The target is a lactate/malate family dehydrogenase from Lactobacillaceae.

Target sequence: MRKLGVIGIGNVGVTVAYTIVSQGIADELVMIDANDKKVLAEKLDFEDAMPRMPYHTEIKIQDYADLKDADVVITAFGDIQASVRTGNRFAEFEINSKNAVEVGRKLKEAGFNGALINTSNPCDA

Starting binder sequence: GIRRFLRRLVRGGAIYLRAYLIHPGDRDDGRPDVVEFRFRADEDDDEVTAVVRPLRPLSPESAAVFRRAFPILRRLFRGLVRLYRALQ

Predicted starting complex, target first:
């Protein structure tokens, strides 16, 4: 069973979640957002659409405990900034967002040991 | 919305996504293990390529976690490409 999480259900997060459901990338998807009504509405919209799709994904919301056994968690906040600072010998990675730090703490407390993925900006060509 | 986000991934006839894969690993210095992935797909080509750059040598635990995560992320990027094309 493949479980994924998406934290932050804005335009980016919704697009990622839709792609996961419509392409059958996960057996279970956990969605988390600060706005309870928004994430519930998205869950209901996905569940209403899913019978017309070739895949089935179990959707859970708003509980970090459900991410304990997730393989991947994707953060899709609009305010996450991740940067790479290159020194003389190695690159240093920084996350300069209060929300990203808080999410990291909650994931650790939930026992998440998968890959946390930040995709806050497209790659420059 | 979704269409606007997907358009931001397109540059010069290709679709791109940069992702950082992060895992704490088993390190004493408090810094996570991180791999930068740069995905690319040309608009006229279904082939997806990735450039993979660890920011420092990975612990064995983190390497195993990222090995499991890579095909998931590649499928996600391919799915985003398909969605973009379907909306054109």
């Amino acid at each position: 069973m493949r479980k994924l999480g998406v934290i932050g259900i804005g335009n980016v997060g919704v697009t990622v979640a839709y792609t996961i459901v419509s392409q059958g990338i996960a057996d279970e998807l956990v969605m988390i957002d600060a706005n309870d009504k928004k994430v519930l509405a998205e869950k209901l919209d996905f569940e209403d659409a899913m019978p017309r799709m070739p895949y089935h994904t179990e959707i859970k919301i708003q509980d970090y405990a459900d991410l304990k056994d997730a393989d991947v968690v994707i953060t899709a906040f609009g305010d996450i900034q991740a940067s790479v600072r290159t020194g003389n010998r190695f690159a240093e990675f920084e996350i300069n967002s209060k929300n990203a730090v808080e999410v990291g703490r909650k994931l650790k407390e939930a026992g998440f040991n998968g890959a946390l993925i930040n995709t806050s900006n497209p790659c420059d060509a | 919305g979704i269409r606007r986000f997907l358009r931001r991934l397109v540059r010069g006839g290709a679709i791109y996504l940069r992702a950082y894969l992060i895992h704490p690993g088993d390190r004493d210095d408090g810094r996570p293990d991180v791999v930068e992935f740069r995905f690319r797909a040309d608009e006229d080509d279904d082939e997806v390529t990735a450039v993979v750059r660890p920011l420092r040598p990975l612990s064995p635990e983190s390497a195993a976690v990222f090995r499991r995560a890579f095909p998931i992320l590649r499928r996600l990027f391919r799915g985003l490409v398909r969605l973009y094309r379907a909306l054109q």

All structures and binding outcomes here are computed predictions, and none has been tested by experiment.

Q: What does Ile2→Phe do in the first helix of the starting binder?

A: It is predicted to be harmless, with no real gain. Ile2 rests against the target's Thr15, and the larger ring also reaches Val14 and Tyr18. Covering more of this helix is apparently not enough by itself. The starting design remains the parent, the best so far and the basis for the next edit.

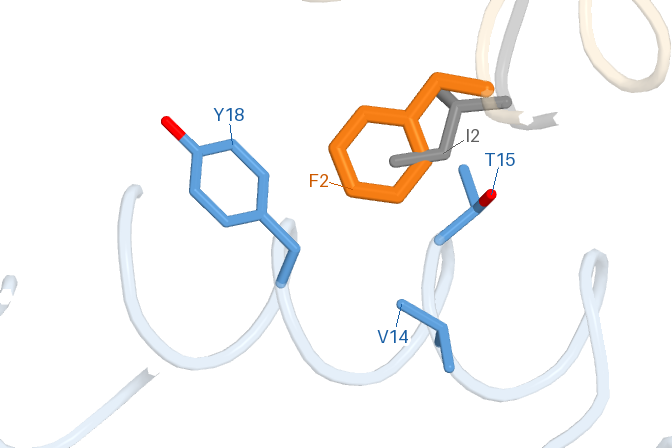
Ile2→Phe beside the target's Val14, Thr15 and Tyr18, with the old side chain gray, the new one orange and target residues blue. Each close-up shows one of several predicted models, with close polar atoms joined by dashes; a bond that most other predictions lack is treated as absent in the text.

Q: How does Leu21→Val fare in the binder's first strand?

A: The design is predicted to bind about as well as the parent, which stays. Both side chains lie against the target's Ile117, so the shorter one seems adequate. The binder's Phe66 loses contact with the target's Ala115 at no evident cost.

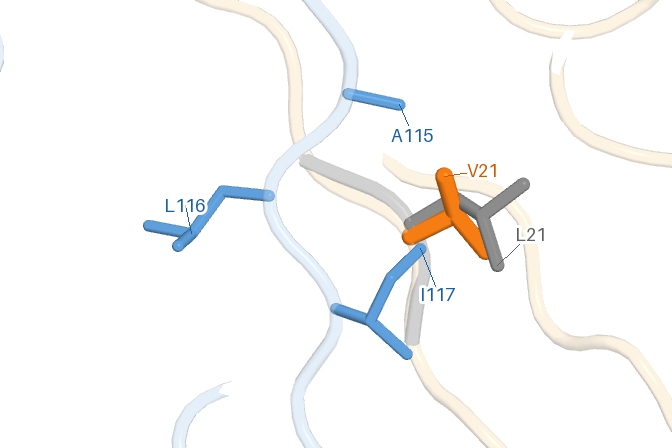
Leu21→Val with the target's Ala115, Leu116 and Ile117.

Q: What comes of combining Phe5→Tyr in the first helix, Arg31→Pro in a loop and Val65→Ile in the second helix?

A: Predicted binding is essentially unchanged, and none is kept. Tyr5 covers the target's Val12 and Thr15 as Phe did, Pro31 only grazes its Phe90, and Ile65 adds Asn113 to its contacts with Gly114 and Ala115. The binder's Arg18 gains a backbone hydrogen bond to the target's Thr119, while His23 loses one to the backbone of Asn113. These changes may offset each other.

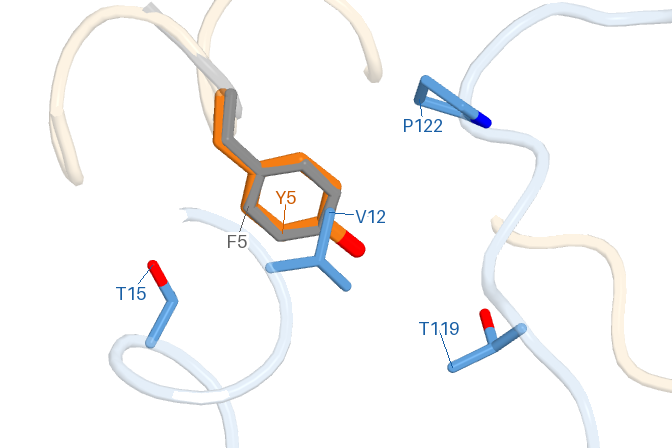
Phe5→Tyr with the target's Val12, Thr15, Thr119 and Pro122.

Q: What follows from Leu80→Ser in the binder's second helix?

A: This design is a poorer predicted binder and is dropped. Leu80 lightly touches the target's Thr15 and Thr19, whereas serine just reaches Thr19. Even that light contact may matter, with leucine shielding the threonine methyl groups. Serine is also less inclined to form a helix.

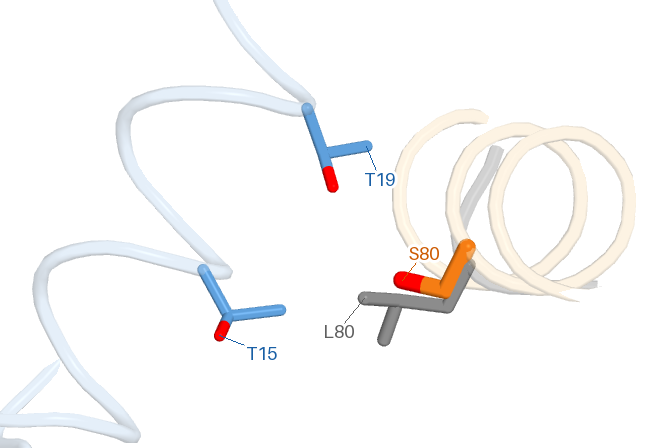
Leu80→Ser with the target's Thr15 and Thr19.

Q: How does the binder respond to Leu55→Val in a loop, with Arg68→Gln and Leu76→Lys in the second helix?

A: It is predicted to bind far worse, with no reliable placement on the target, so the parent stands. In the parent, Leu55 has no steady contact, Arg68 forms a salt bridge with the target's Asp71, and Leu76 nestles among its Val16, Thr19 and Ile25. Putting a charge into that nonpolar patch is a likely cause, though the three edits cannot be separated.

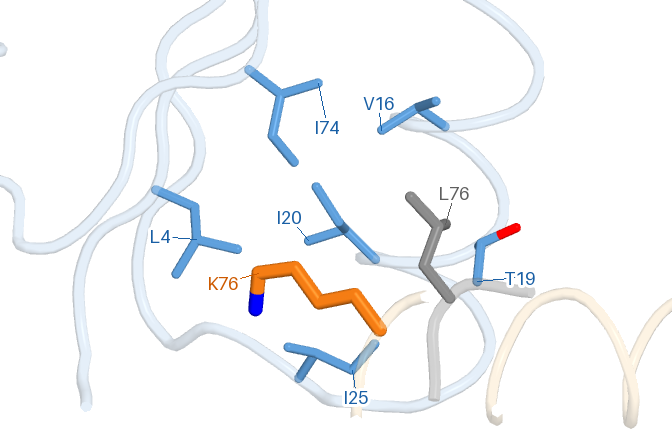
Leu76→Lys with the target's Leu4, Val16, Thr19, Ile20, Ile25 and Ile74.

Q: What happens with Ile2→Met and Phe5→Tyr in the first helix, plus Val65→Ile in the second?

A: The result is a better predicted binder and becomes the parent. Met2 keeps the target's Thr15 and extends to Tyr18. Tyr5 and Ile65 touch the same residues as their predecessors, while the binder's His23 loses its bond to the backbone of Asn113 and Phe66 leaves Ala115. Flexible methionine may fit this helix well, but it is not tested alone, and phenylalanine reached Tyr18 without benefit. The credit belongs to the set.

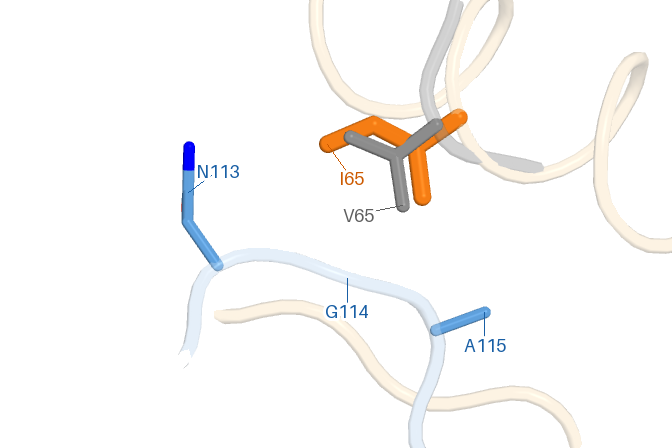
Val65→Ile with the target's Asn113, Gly114 and Ala115.

Q: Does Arg18→Met, in the binder's first strand, change anything?

A: The edit is predicted to be harmless but no improvement, and is not kept. Arg18 skims the target's Thr119, while Met18 makes a backbone hydrogen bond with Ser120. Such pairing between main chains needs no particular side chain, which may explain the tolerance.

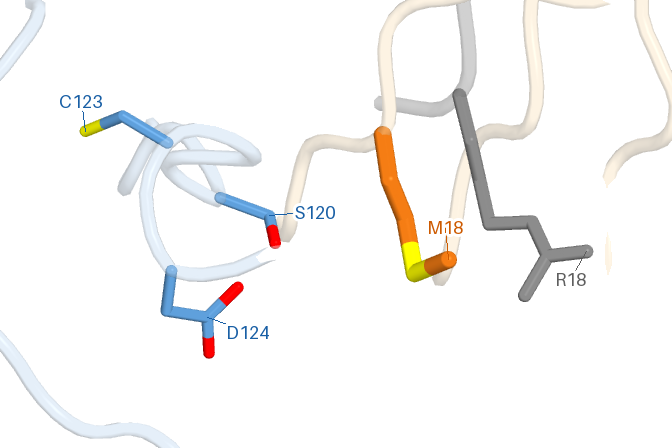
Arg18→Met with the target's Ser120, Cys123 and Asp124.

Q: What is the effect of Gly1→Ser at the binder's N-terminus?

A: It is predicted to be helpful, and this design is the new parent. Glycine hardly meets the target's Asn11, whereas Ser1 forms a hydrogen bond with it involving the backbone. Farther off, the binder's Tyr20 gains the target's Ala82, and Leu55 gains Val84 and Ala91. Serine is less flexible than glycine and may steady the start of the helix, though the distant gains have no obvious explanation.

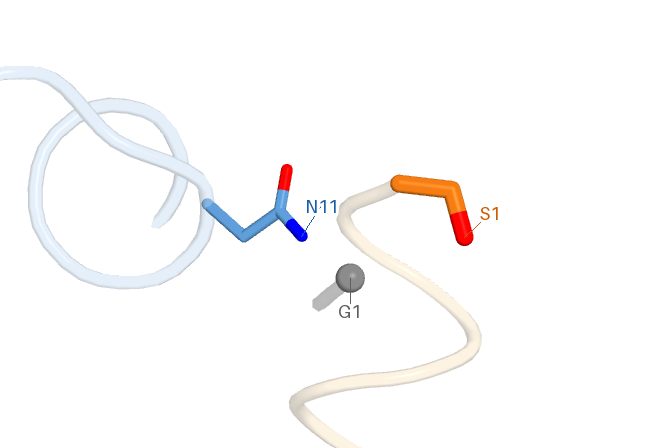
Gly1→Ser with the target's Asn11.

Q: What do Ala14→Gly and Thr49→Ser in the binder's strands do alongside Leu80→Met in its second helix?

A: Together they are predicted to be harmless, and the parent is unchanged. Positions 14 and 49 have no steady target contact before or after. Met80 keeps the target's Thr19 but gives up Thr15, and the binder's Leu55 loses Val84 and Ala91. Unlike serine, methionine is long and nonpolar, which probably lets it stand in for leucine.

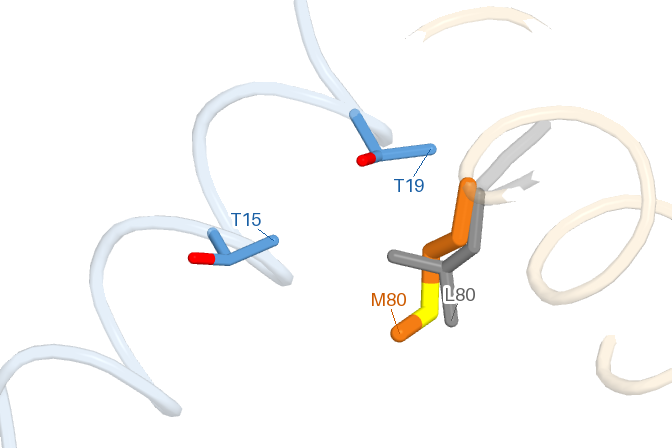
Leu80→Met with the target's Thr15 and Thr19.

Q: Where does Tyr16→Pro, in the binder's first strand, lead?

A: The design is predicted to bind worse and is set aside. Tyr16 has no steady contact in the parent, and Pro16 only brushes the target's Asn121, but the whole binder shifts. Its Arg18 and Tyr20 now pair with the backbone of the target's Asn118 and Leu116, while Ser1 loses Asn11, Met2 loses Tyr18 and Tyr5 loses Thr15. Proline's rigid ring and missing amide hydrogen probably disturb the strand and alter its register.

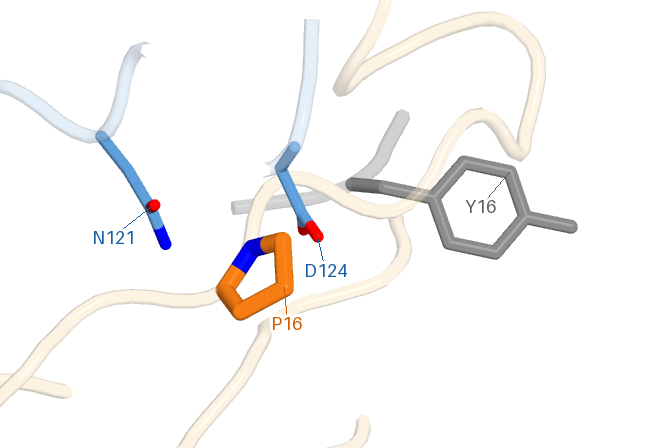
Tyr16→Pro with the target's Asn121 and Asp124, the old binder laid onto the new pose.

Q: And if Tyr16→Pro comes with the loop edits Asp26→Ala and Glu43→Pro?

A: This too is a poorer predicted binder, so the parent stays. None of the three old residues has a steady contact; now Pro16 grazes the target's Pro122, Ala26 grazes Lys108, and Pro43 stays clear. The binder shifts again, its Tyr20 pairing with the target's Leu116 and its Ser1 and Met2 losing Asn11 and Tyr18. The resemblance to the previous design points to Pro16.

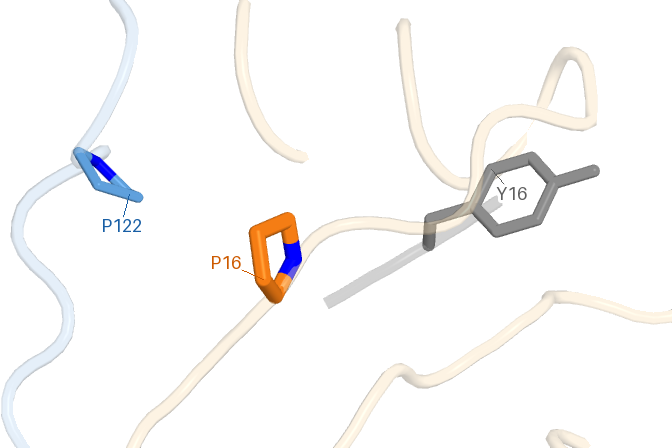
Tyr16→Pro with the target's Pro122, the old binder laid onto the new pose.

Q: What does Asp28→Glu do in a binder loop?

A: It is predicted to be harmful and is not adopted. Neither acid makes steady contact with the target, yet the binder's Tyr20 loses the target's Val84 and Phe93, and Leu55 loses Ala91. The contacts do not explain how so mild an edit causes this.

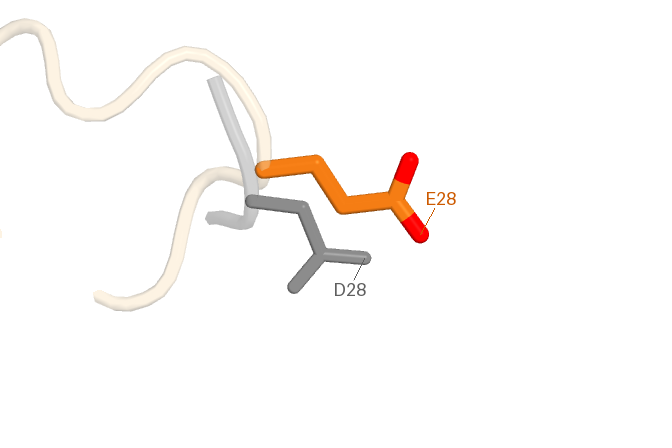
Asp28→Glu, with no target residue close enough to be drawn.

Q: How does Arg53→Leu in the binder's third strand fare with Ile72→Asn and Leu80→Gly in its second helix?

A: The design is a far poorer predicted binder, with no dependable pose, and is discarded. In the parent, Arg53 lightly touches the target's Val84 and Ala91, Ile72 sits against Arg2, Leu4 and Val72, and Leu80 covers Thr15 and Thr19. Replacing two nonpolar anchors with residues that suit helices poorly plausibly undoes that face, though no single edit can be blamed.

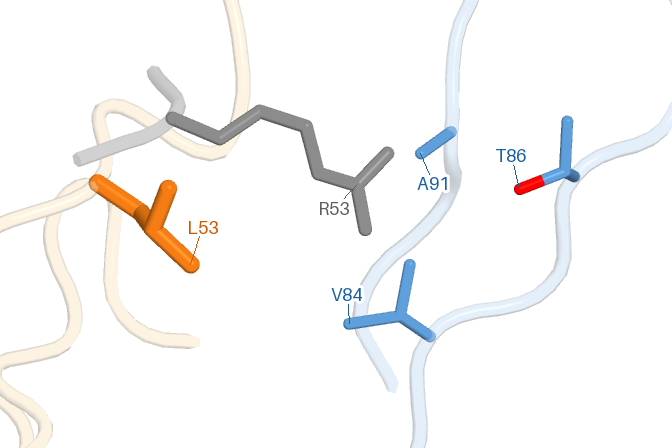
Arg53→Leu with the target's Val84, Thr86 and Ala91, the variant laid onto the parent's pose.

Q: What results from Leu9→Val in the binder's first helix?

A: The design is predicted to bind far worse, and Leu9 is retained. Leucine presses against the target's Pro122, which valine scarcely reaches. The binder's Ser1 also loses Asn11, and Tyr20 loses Ala82 and Val84; new contacts from Tyr16 to Ala125 and Phe66 to Ala115 do not compensate. Leucine's reach probably matters, as may valine's weaker preference for helices.

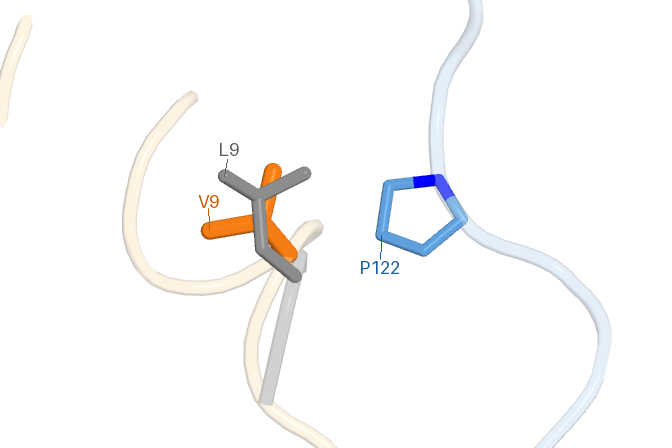
Leu9→Val with the target's Pro122.

Q: What about Arg53→Tyr in the binder's third strand?

A: This edit is predicted to be harmful, leaving the parent in place. Arginine's faint contacts with the target's Val84 and Ala91 give way to a faint one with Arg89. The binder's Tyr20 and Leu55 both lose Val84, and His23 loses its hydrogen bond to Asn113. The stiff ring may keep its neighbours from settling onto the target.

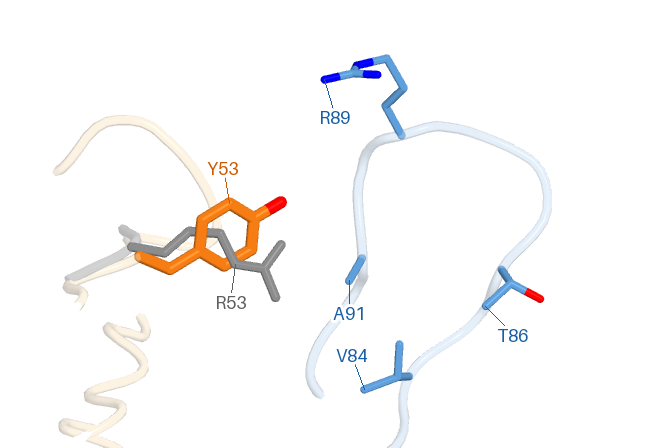
Arg53→Tyr with the target's Val84, Thr86, Arg89 and Ala91.

Q: What happens with Tyr5→Ala in the binder's first helix?

A: It is predicted to bind about as well as the parent, and is not kept. Alanine still touches the target's Val12 and Thr15 and adds Asn11 as the binder shifts. The binder's Leu9 gains Val12 and Leu17 gains Ile117 and Thr119, while Ser1 loses Asn11, Arg18 loses Ser120 and Tyr20 loses Ala82. Repositioning seems to make up for the missing ring.

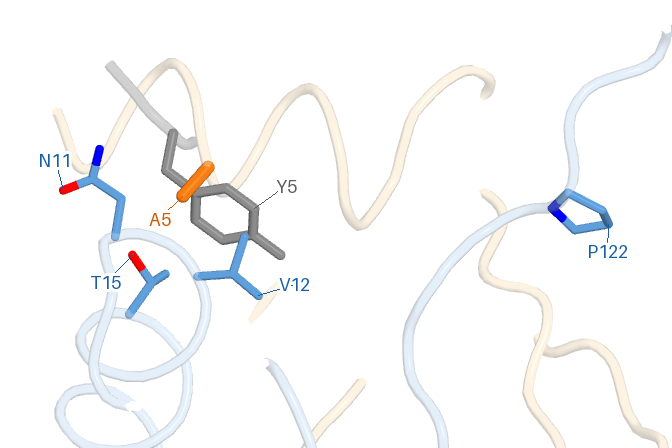
Tyr5→Ala with the target's Asn11, Val12, Thr15 and Pro122.

The best design overall carries Gly1→Ser, Ile2→Met, Phe5→Tyr and Val65→Ile. It is a better predicted binder than the start, with a confidently modelled interface.

Final sequence: SMRRYLRRLVRGGAIYLRAYLIHPGDRDDGRPDVVEFRFRADEDDDEVTAVVRPLRPLSPESAAIFRRAFPILRRLFRGLVRLYRALQ

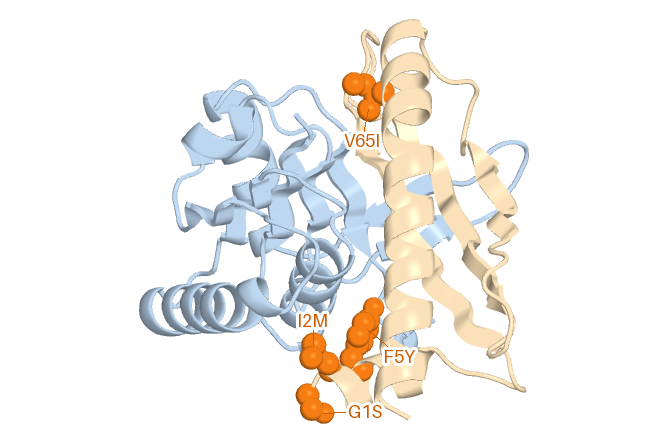
The whole final complex, target pale blue and binder pale orange, with side chains that differ from the start as orange spheres.

For this target, the predictions favor a binder strand with nonpolar helix faces alongside it. Binder residues 18, 20 and 22 pair through their backbones with the target's Ser120, Asn118 and Leu116. Leucine or valine at 21 covers the target's Ile117, while Tyr20 and Leu55 gather on its Val84 and Phe93.

In the first helix, they favor leucine at 9 to reach the target's Pro122, preceded by serine at 1 near Asn11 and a nonpolar residue such as methionine at 2 over Thr15 and Tyr18. Position 5 accepts large or small side chains. In the second helix, they favor a long nonpolar residue at 80 against the target's Thr19, and keeping Ile72 and Leu76 on the surface formed by its Leu4, Val16, Ile25 and Val72, although those two are changed only in combinations.

The predictions weigh against polar or charged replacements on that helix face, valine at 9, proline at 16, tyrosine at 53 and, for unclear reasons, glutamate at 28.